A helical minibinder against a Bacillota G domain-containing protein

The target is a G domain-containing protein from Bacillota: MLNIRIGVVGNCVAGKSTLVTALRDKGYNAVNIPQEHSVSKKFWRRLTPDVIIYLRCTLETARQRRRIPWGQERLDEQWELLAEVREAAHIMILTDALTKEQVLAVAEQALSQYTQKEIN

The starting design is a minibinder of 68 residues: SMLEEMFERLSPRQRANYEIDMAVFEDFLVVFAKELREEGKSEEEVAEIVNKARRDVELEFLSGYLAQ

All structures and outcomes here are model predictions, and experiments might show something different.

The binder meets the target with its second and third helices. Helix 2 carries three salt bridges, from Arg13, Asp21 and Glu35 to the target's Asp25, Arg24 and Arg46 respectively. Its Val24, Phe25, Phe28 and Phe32 cover a nonpolar surface that includes target Leu47, Pro34, Phe43 and Val39. From helix 3, Val57, Glu60 and Phe61 gather around target Pro34 and His37, while Tyr65 reaches target Ser17. Each step modifies the incumbent, the best design so far, and only an improvement replaces it.

1. Changing Asp21 to Lys greatly decreases predicted affinity. The aspartate pairs with target Arg24 and hydrogen-bonds to target Asn32, whereas the variant cannot be placed reliably. Lysine probably turns attraction to the arginine into repulsion.

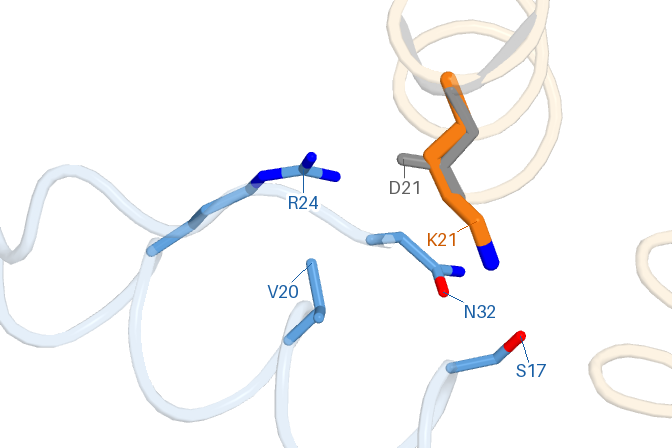
Asp21 to Lys, overlaid on the earlier pose near Arg24 and Asn32, with the old side chain gray, the new one orange and these target residues blue. Here and below, any dashes link polar atoms that lie close in one sampled model; the description keeps to bonds found in a majority of the models.

2. The computed effect of Tyr65 to Phe is roughly neutral, so the incumbent stays. Either ring rests on target Ser17, suggesting that the hydroxyl matters little here, although binder Asp21 loses its contacts with target Asn32.

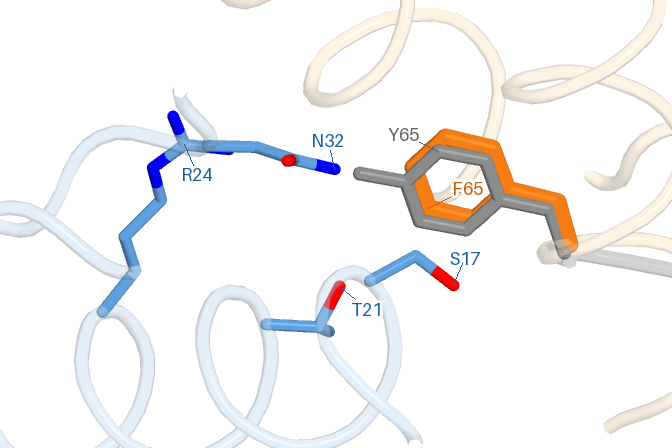
Tyr65 to Phe beside target Ser17 and Asn32.

3. With Ser63 to Glu, Gly64 to Leu and Tyr65 to Leu, one would expect much weaker binding. This end of helix 3 originally lies against target Arg66 and Ser17, and the variant finds no convincing placement. Added bulk at the glycine or loss of the ring could be responsible.

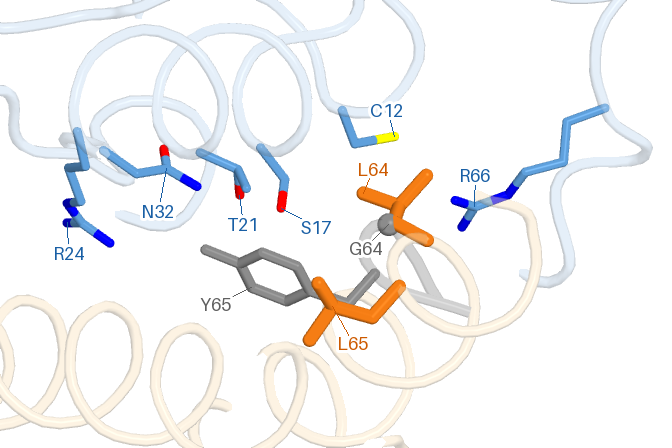
Gly64 to Leu and Tyr65 to Leu near target Ser17 and Arg66.

4. If Val46 to Thr and Ala53 to Glu are made, the binder is predicted to bind far worse. Neither original residue touches the target consistently, and the variant's position is uncertain, so the contacts offer no explanation.

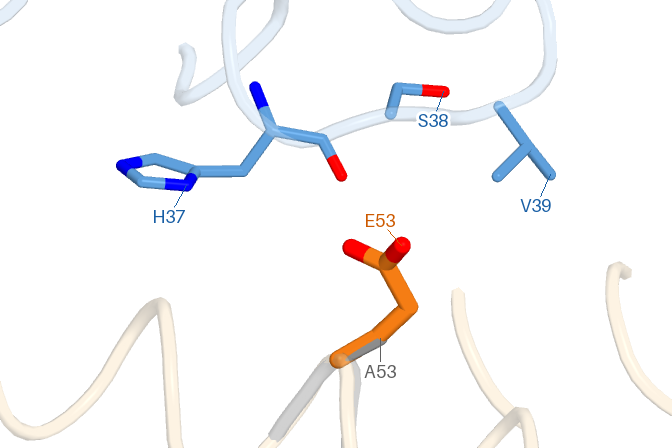
Ala53 to Glu, overlaid on the earlier pose near target His37, Ser38 and Val39.

5. Owing to Asn17 to Lys and Val57 to Phe, the modelled complex weakens sharply. Asn17 hydrogen-bonds to target Arg24, and Val57 fits against target Pro34 and His37. No dependable arrangement survives, perhaps because lysine repels the arginine or phenylalanine overfills the valine's space.

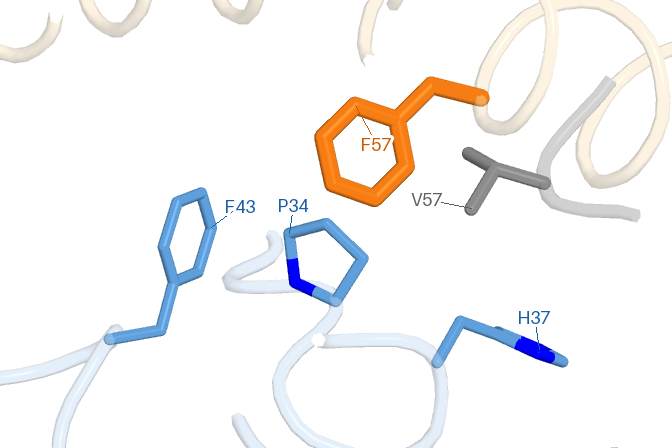
Val57 to Phe beside target Pro34, His37 and Phe43.

6. For the variant with Ile20 to Phe, Asp56 to Asn and Glu60 to Phe, predicted binding is about the same, and the incumbent remains. Phe20 still meets target Arg24, Asn56 makes no lasting contact, and Phe60 keeps target His37 but loses Cys12. A new hydrogen bond from binder Tyr65 to target Asn32 may offset packing lost at binder Phe25 and Ser63.

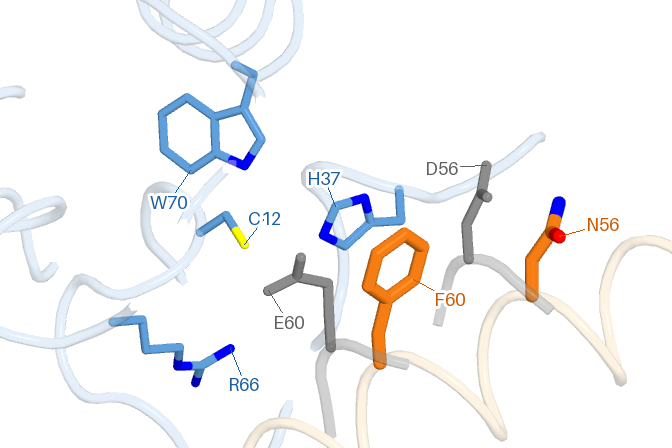
Glu60 to Phe and Asp56 to Asn near target Cys12 and His37.

7. Together, Phe32 to Val, Glu35 to Gln and Phe61 to Arg decrease predicted affinity. They remove the rings lying on target Val39 and Pro34 and the charge that pairs with target Arg46. The variant has no well-defined position, and any of these losses might contribute.

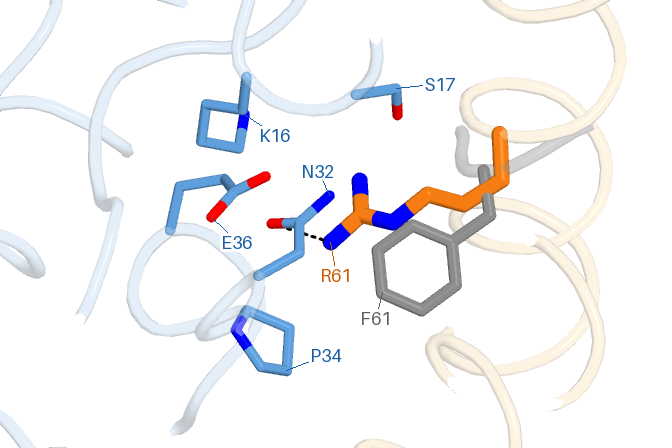
Phe61 to Arg beside target Asn32 and Pro34.

8. The computed effect of Asn17 to Ile, Gly64 to Glu and Tyr65 to Phe is strongly detrimental. No trustworthy complex emerges. Since Phe65 alone is tolerated, suspicion falls on losing the hydrogen bond from Asn17 to target Arg24, or on adding a side chain where glycine grazes target Ser17.

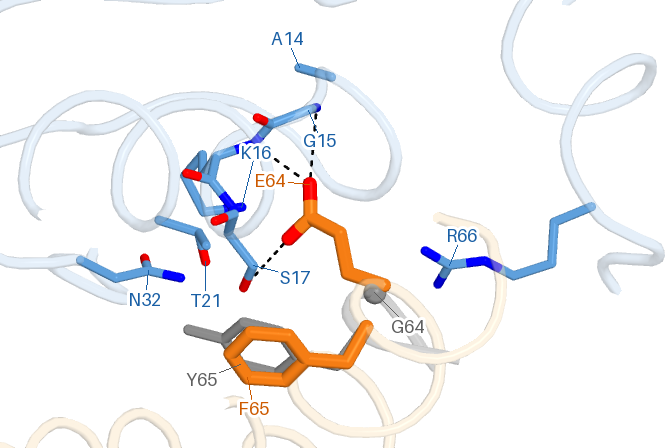
Gly64 to Glu and Tyr65 to Phe near target Ser17 and Arg66.

9. One would expect Ser11 to Thr, Ile20 to Leu and Ala53 to Glu to give tighter binding, and all three enter the incumbent. Thr11 stays off the interface, and Leu20 inherits the contact with target Arg24. Unlike alanine, Glu53 reaches target Ser38 and hydrogen-bonds to it, while binder Phe32 gains contact with target Ser40. The new bond is a plausible, unisolated source of the gain, which hints that Thr46 is the liability in step 4.

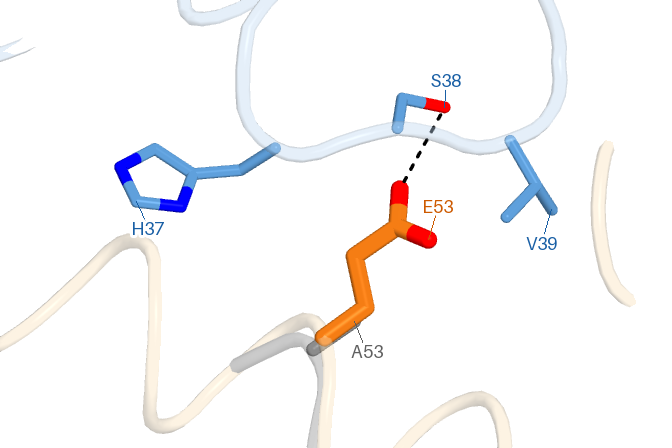
Ala53 to Glu beside target His37, Ser38 and Val39.

10. If Phe61 to Tyr is made, modelled binding becomes far worse. Phenylalanine sits against target Asn32 and Pro34, but tyrosine only brushes them, and binder Asp21 and Glu53 lose their hydrogen bonds to the target. Accommodating the hydroxyl seems to unsettle this incumbent's wider interface.

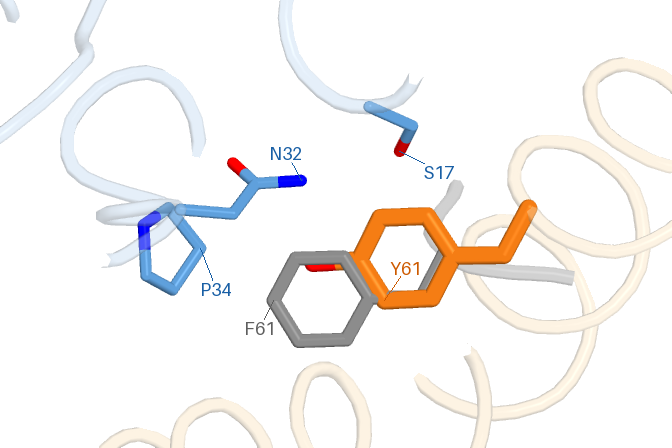
Phe61 to Tyr beside target Ser17, Asn32 and Pro34.

11. Owing to Phe28 to Tyr, the predicted complex weakens greatly. Phe28 nestles among target Ser38, Ser40, Phe43 and Arg46, while the variant cannot be located with confidence. The site may have no room for a hydroxyl.

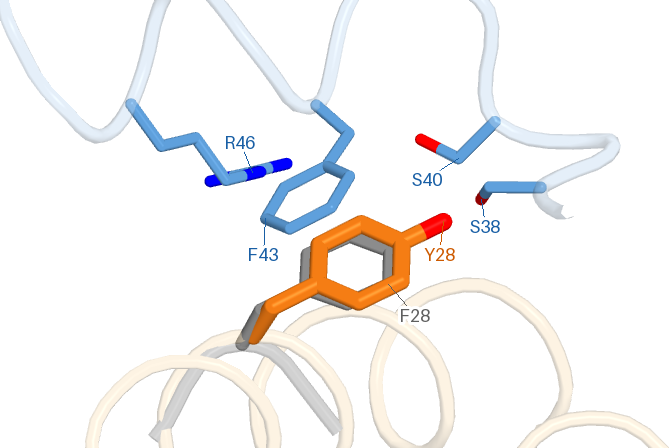
Phe28 to Tyr, overlaid on the earlier pose among target Ser38, Ser40, Phe43 and Arg46.

12. For the Phe61 to Ile variant, the interface is computed to bind far worse. No reliable placement remains, possibly because a shorter, branched side chain cannot reproduce the flat face presented to target Asn32 and Pro34.

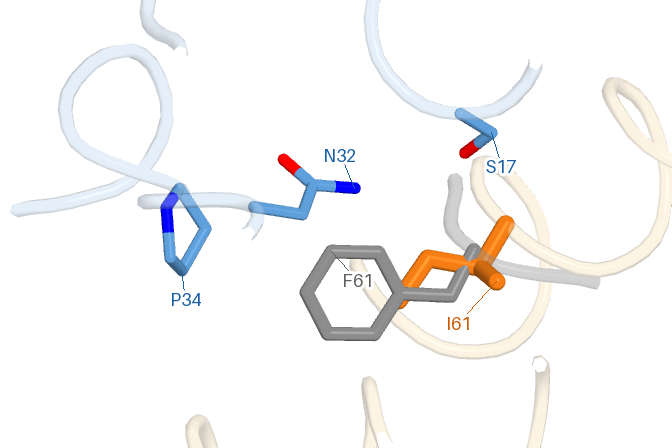
Phe61 to Ile beside target Asn32 and Pro34.

13. Combining Arg13 to Lys, Val24 to Arg and Phe61 to His sharply decreases predicted affinity. Lys13 preserves the salt bridge to target Asp25, and His61 hydrogen-bonds to target Asn32, though it leaves Pro34 and binder Asp21 loses its own bond to Asn32. The new arginine abandons target Leu47 and approaches target Arg5 and Arg24, making repulsion a likely contributor.

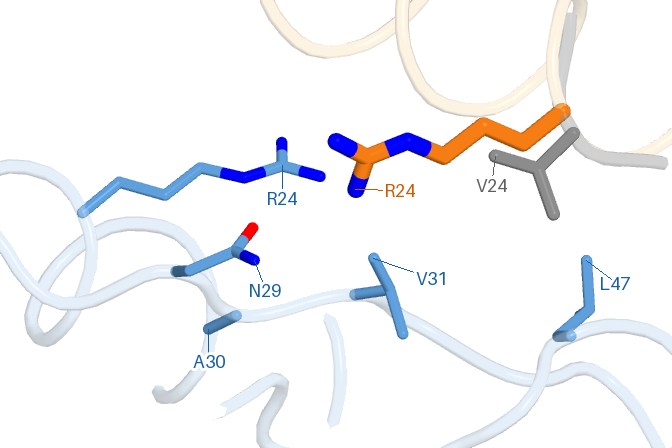
Val24 to Arg near target Arg24, Val31 and Leu47.

14. The modelled effect of Asp21 to Glu with Glu35 to Asp is severely detrimental. Both charges are conserved, yet the binder has no clear seat. The salt bridges to target Arg24 and Arg46 may depend on side-chain length at one or both positions.

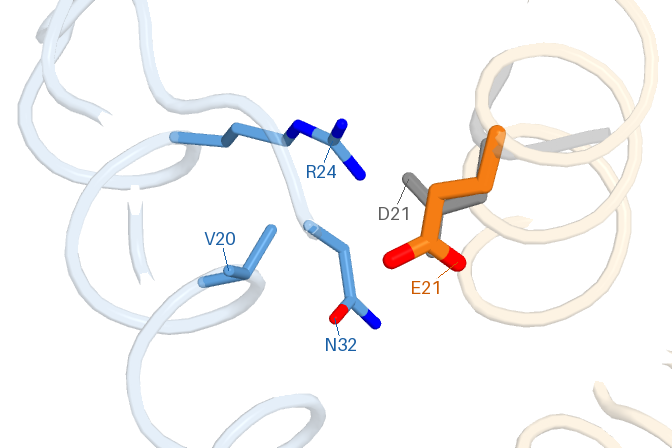
Asp21 to Glu, overlaid on the earlier pose near target Arg24 and Asn32.

15. With Asn17 to Asp, Gly64 to Glu and Gln68 to Thr, one would expect much weaker binding. Asp17 gains a salt bridge to target Arg24 and a hydrogen bond to Thr21, and Glu64 presses on target Ser17. However, Thr68 lacks the glutamine's bond to target Thr21, and binder Glu53 and Glu60 leave target Ser38 and Cys12. Local gains apparently fail to repay the losses elsewhere.

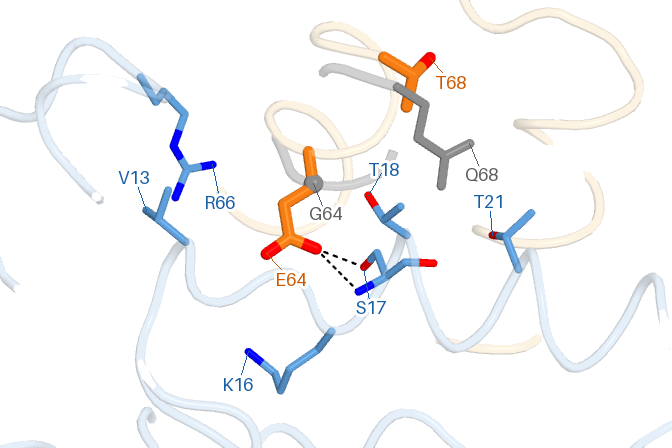
Gly64 to Glu and Gln68 to Thr near target Ser17 and Thr21.

16. If Val24 to Pro is made, the binder is predicted to bind better, and proline joins the incumbent. It keeps the valine's contact with target Leu47 but not Val31, while binder Glu35 loses its salt bridge and Gln68 its hydrogen bond. These contacts do not explain the gain. Proline often bends a helix and may alter the fit of helix 2.

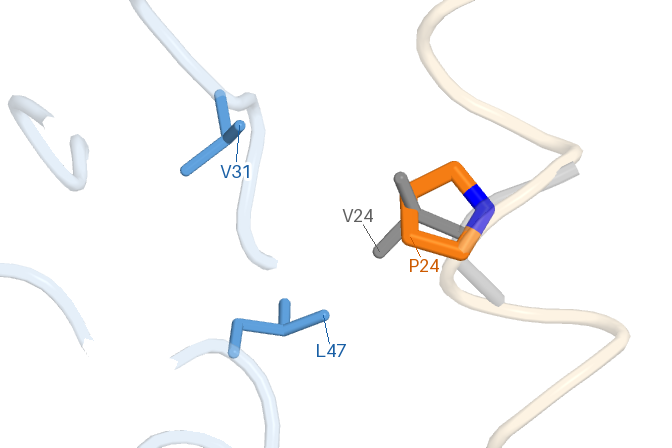
Val24 to Pro beside target Val31 and Leu47.

17. Owing to Glu38 to Gln and Phe61 to Tyr, the modelled complex strengthens, and both are carried forward. Position 38 stays off the interface. Tyr61 retains the packing on target Asn32 and Pro34 and adds a hydrogen bond to the Asn32 backbone. Binder Glu35 regains target Arg46, although Pro24, Phe25 and Asp56 shed some packing. The contrast with step 10 suggests that Pro24, Gln38 or both let the hydroxyl fit.

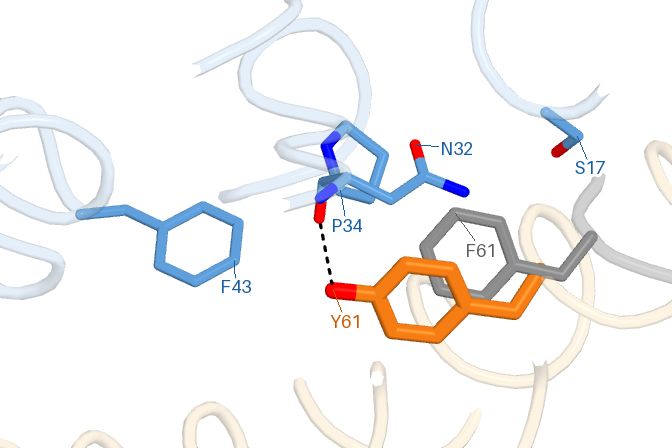
Phe61 to Tyr among target Asn32, Pro34 and Phe43.

18. For the variant with Leu20 to Ile and Pro24 to Val, predicted binding is far worse. Leu20 leans on target Arg24 and Pro24 only skims target Leu47, yet restoring both starting residues leaves no credible arrangement. This fits a dependence of Tyr61 on Pro24, though Ile20 may share the blame.

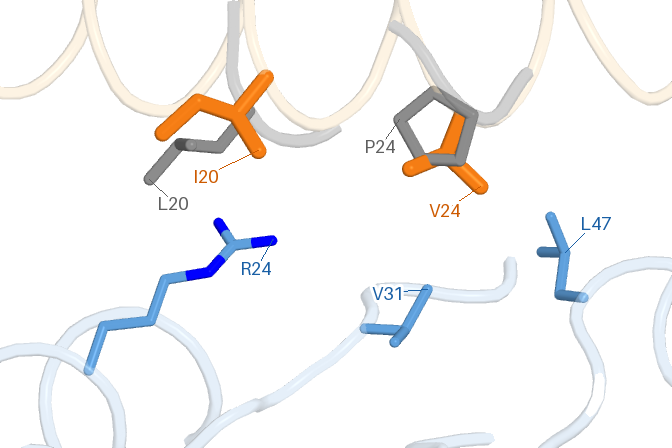
Pro24 to Val and Leu20 to Ile, overlaid on the earlier pose near target Arg24, Val31 and Leu47.

19. Together, Asp21 to Asn, Phe32 to Tyr and Val57 to Gly greatly decrease predicted affinity. They neutralize the partner of target Arg24, add a hydroxyl near target Val39 and Ser40, and remove a side chain from against target Pro34. With the variant's position unresolved, these possible causes cannot be separated.

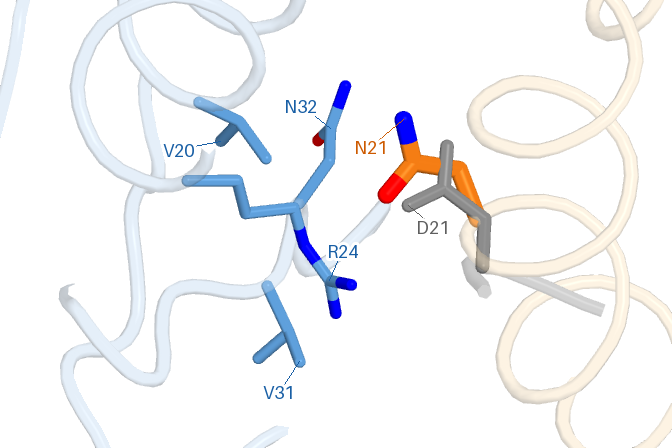
Asp21 to Asn beside target Arg24 and Asn32.

The best design is the incumbent from step 17: SMLEEMFERLTPRQRANYELDMAPFEDFLVVFAKELRQEGKSEEEVAEIVNKERRDVELEYLSGYLAQ

It carries Thr11, Leu20, Pro24, Gln38, Glu53 and Tyr61, has a confidently modelled interface, and is predicted to bind far better than the start.

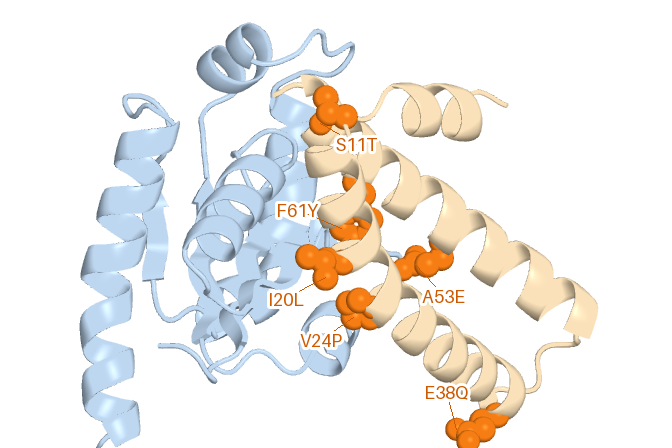
The final complex, with the target pale blue, the binder pale orange and side chains that differ from the start as orange spheres.

The predictions favor complementary charges along helix 2, with Arg13, Asp21 and Glu35 facing target Asp25, Arg24 and Arg46, and with Asn17 and Leu20 also engaging target Arg24. They favor phenylalanines at binder positions 28 and 32, over the target surface from Val39 to Arg46. On helix 3, the preferred design has Glu53 hydrogen-bonding to target Ser38, a compact Val57 on target Pro34, and a six-membered aromatic ring at position 61, where tyrosine is favored only alongside Pro24 and Gln38. Binder Glu60 ends up paired with target Lys16 and Arg66, although it, like Tyr65, tolerates phenylalanine in the starting background.

The predictions discourage positive charge at binder positions 17, 21 and 24, altered acid lengths at 21 and 35, a hydroxyl on Phe28, and large side chains in place of Gly64. Most of these warnings come from combined changes and are less certain than those against Lys21 and Tyr28.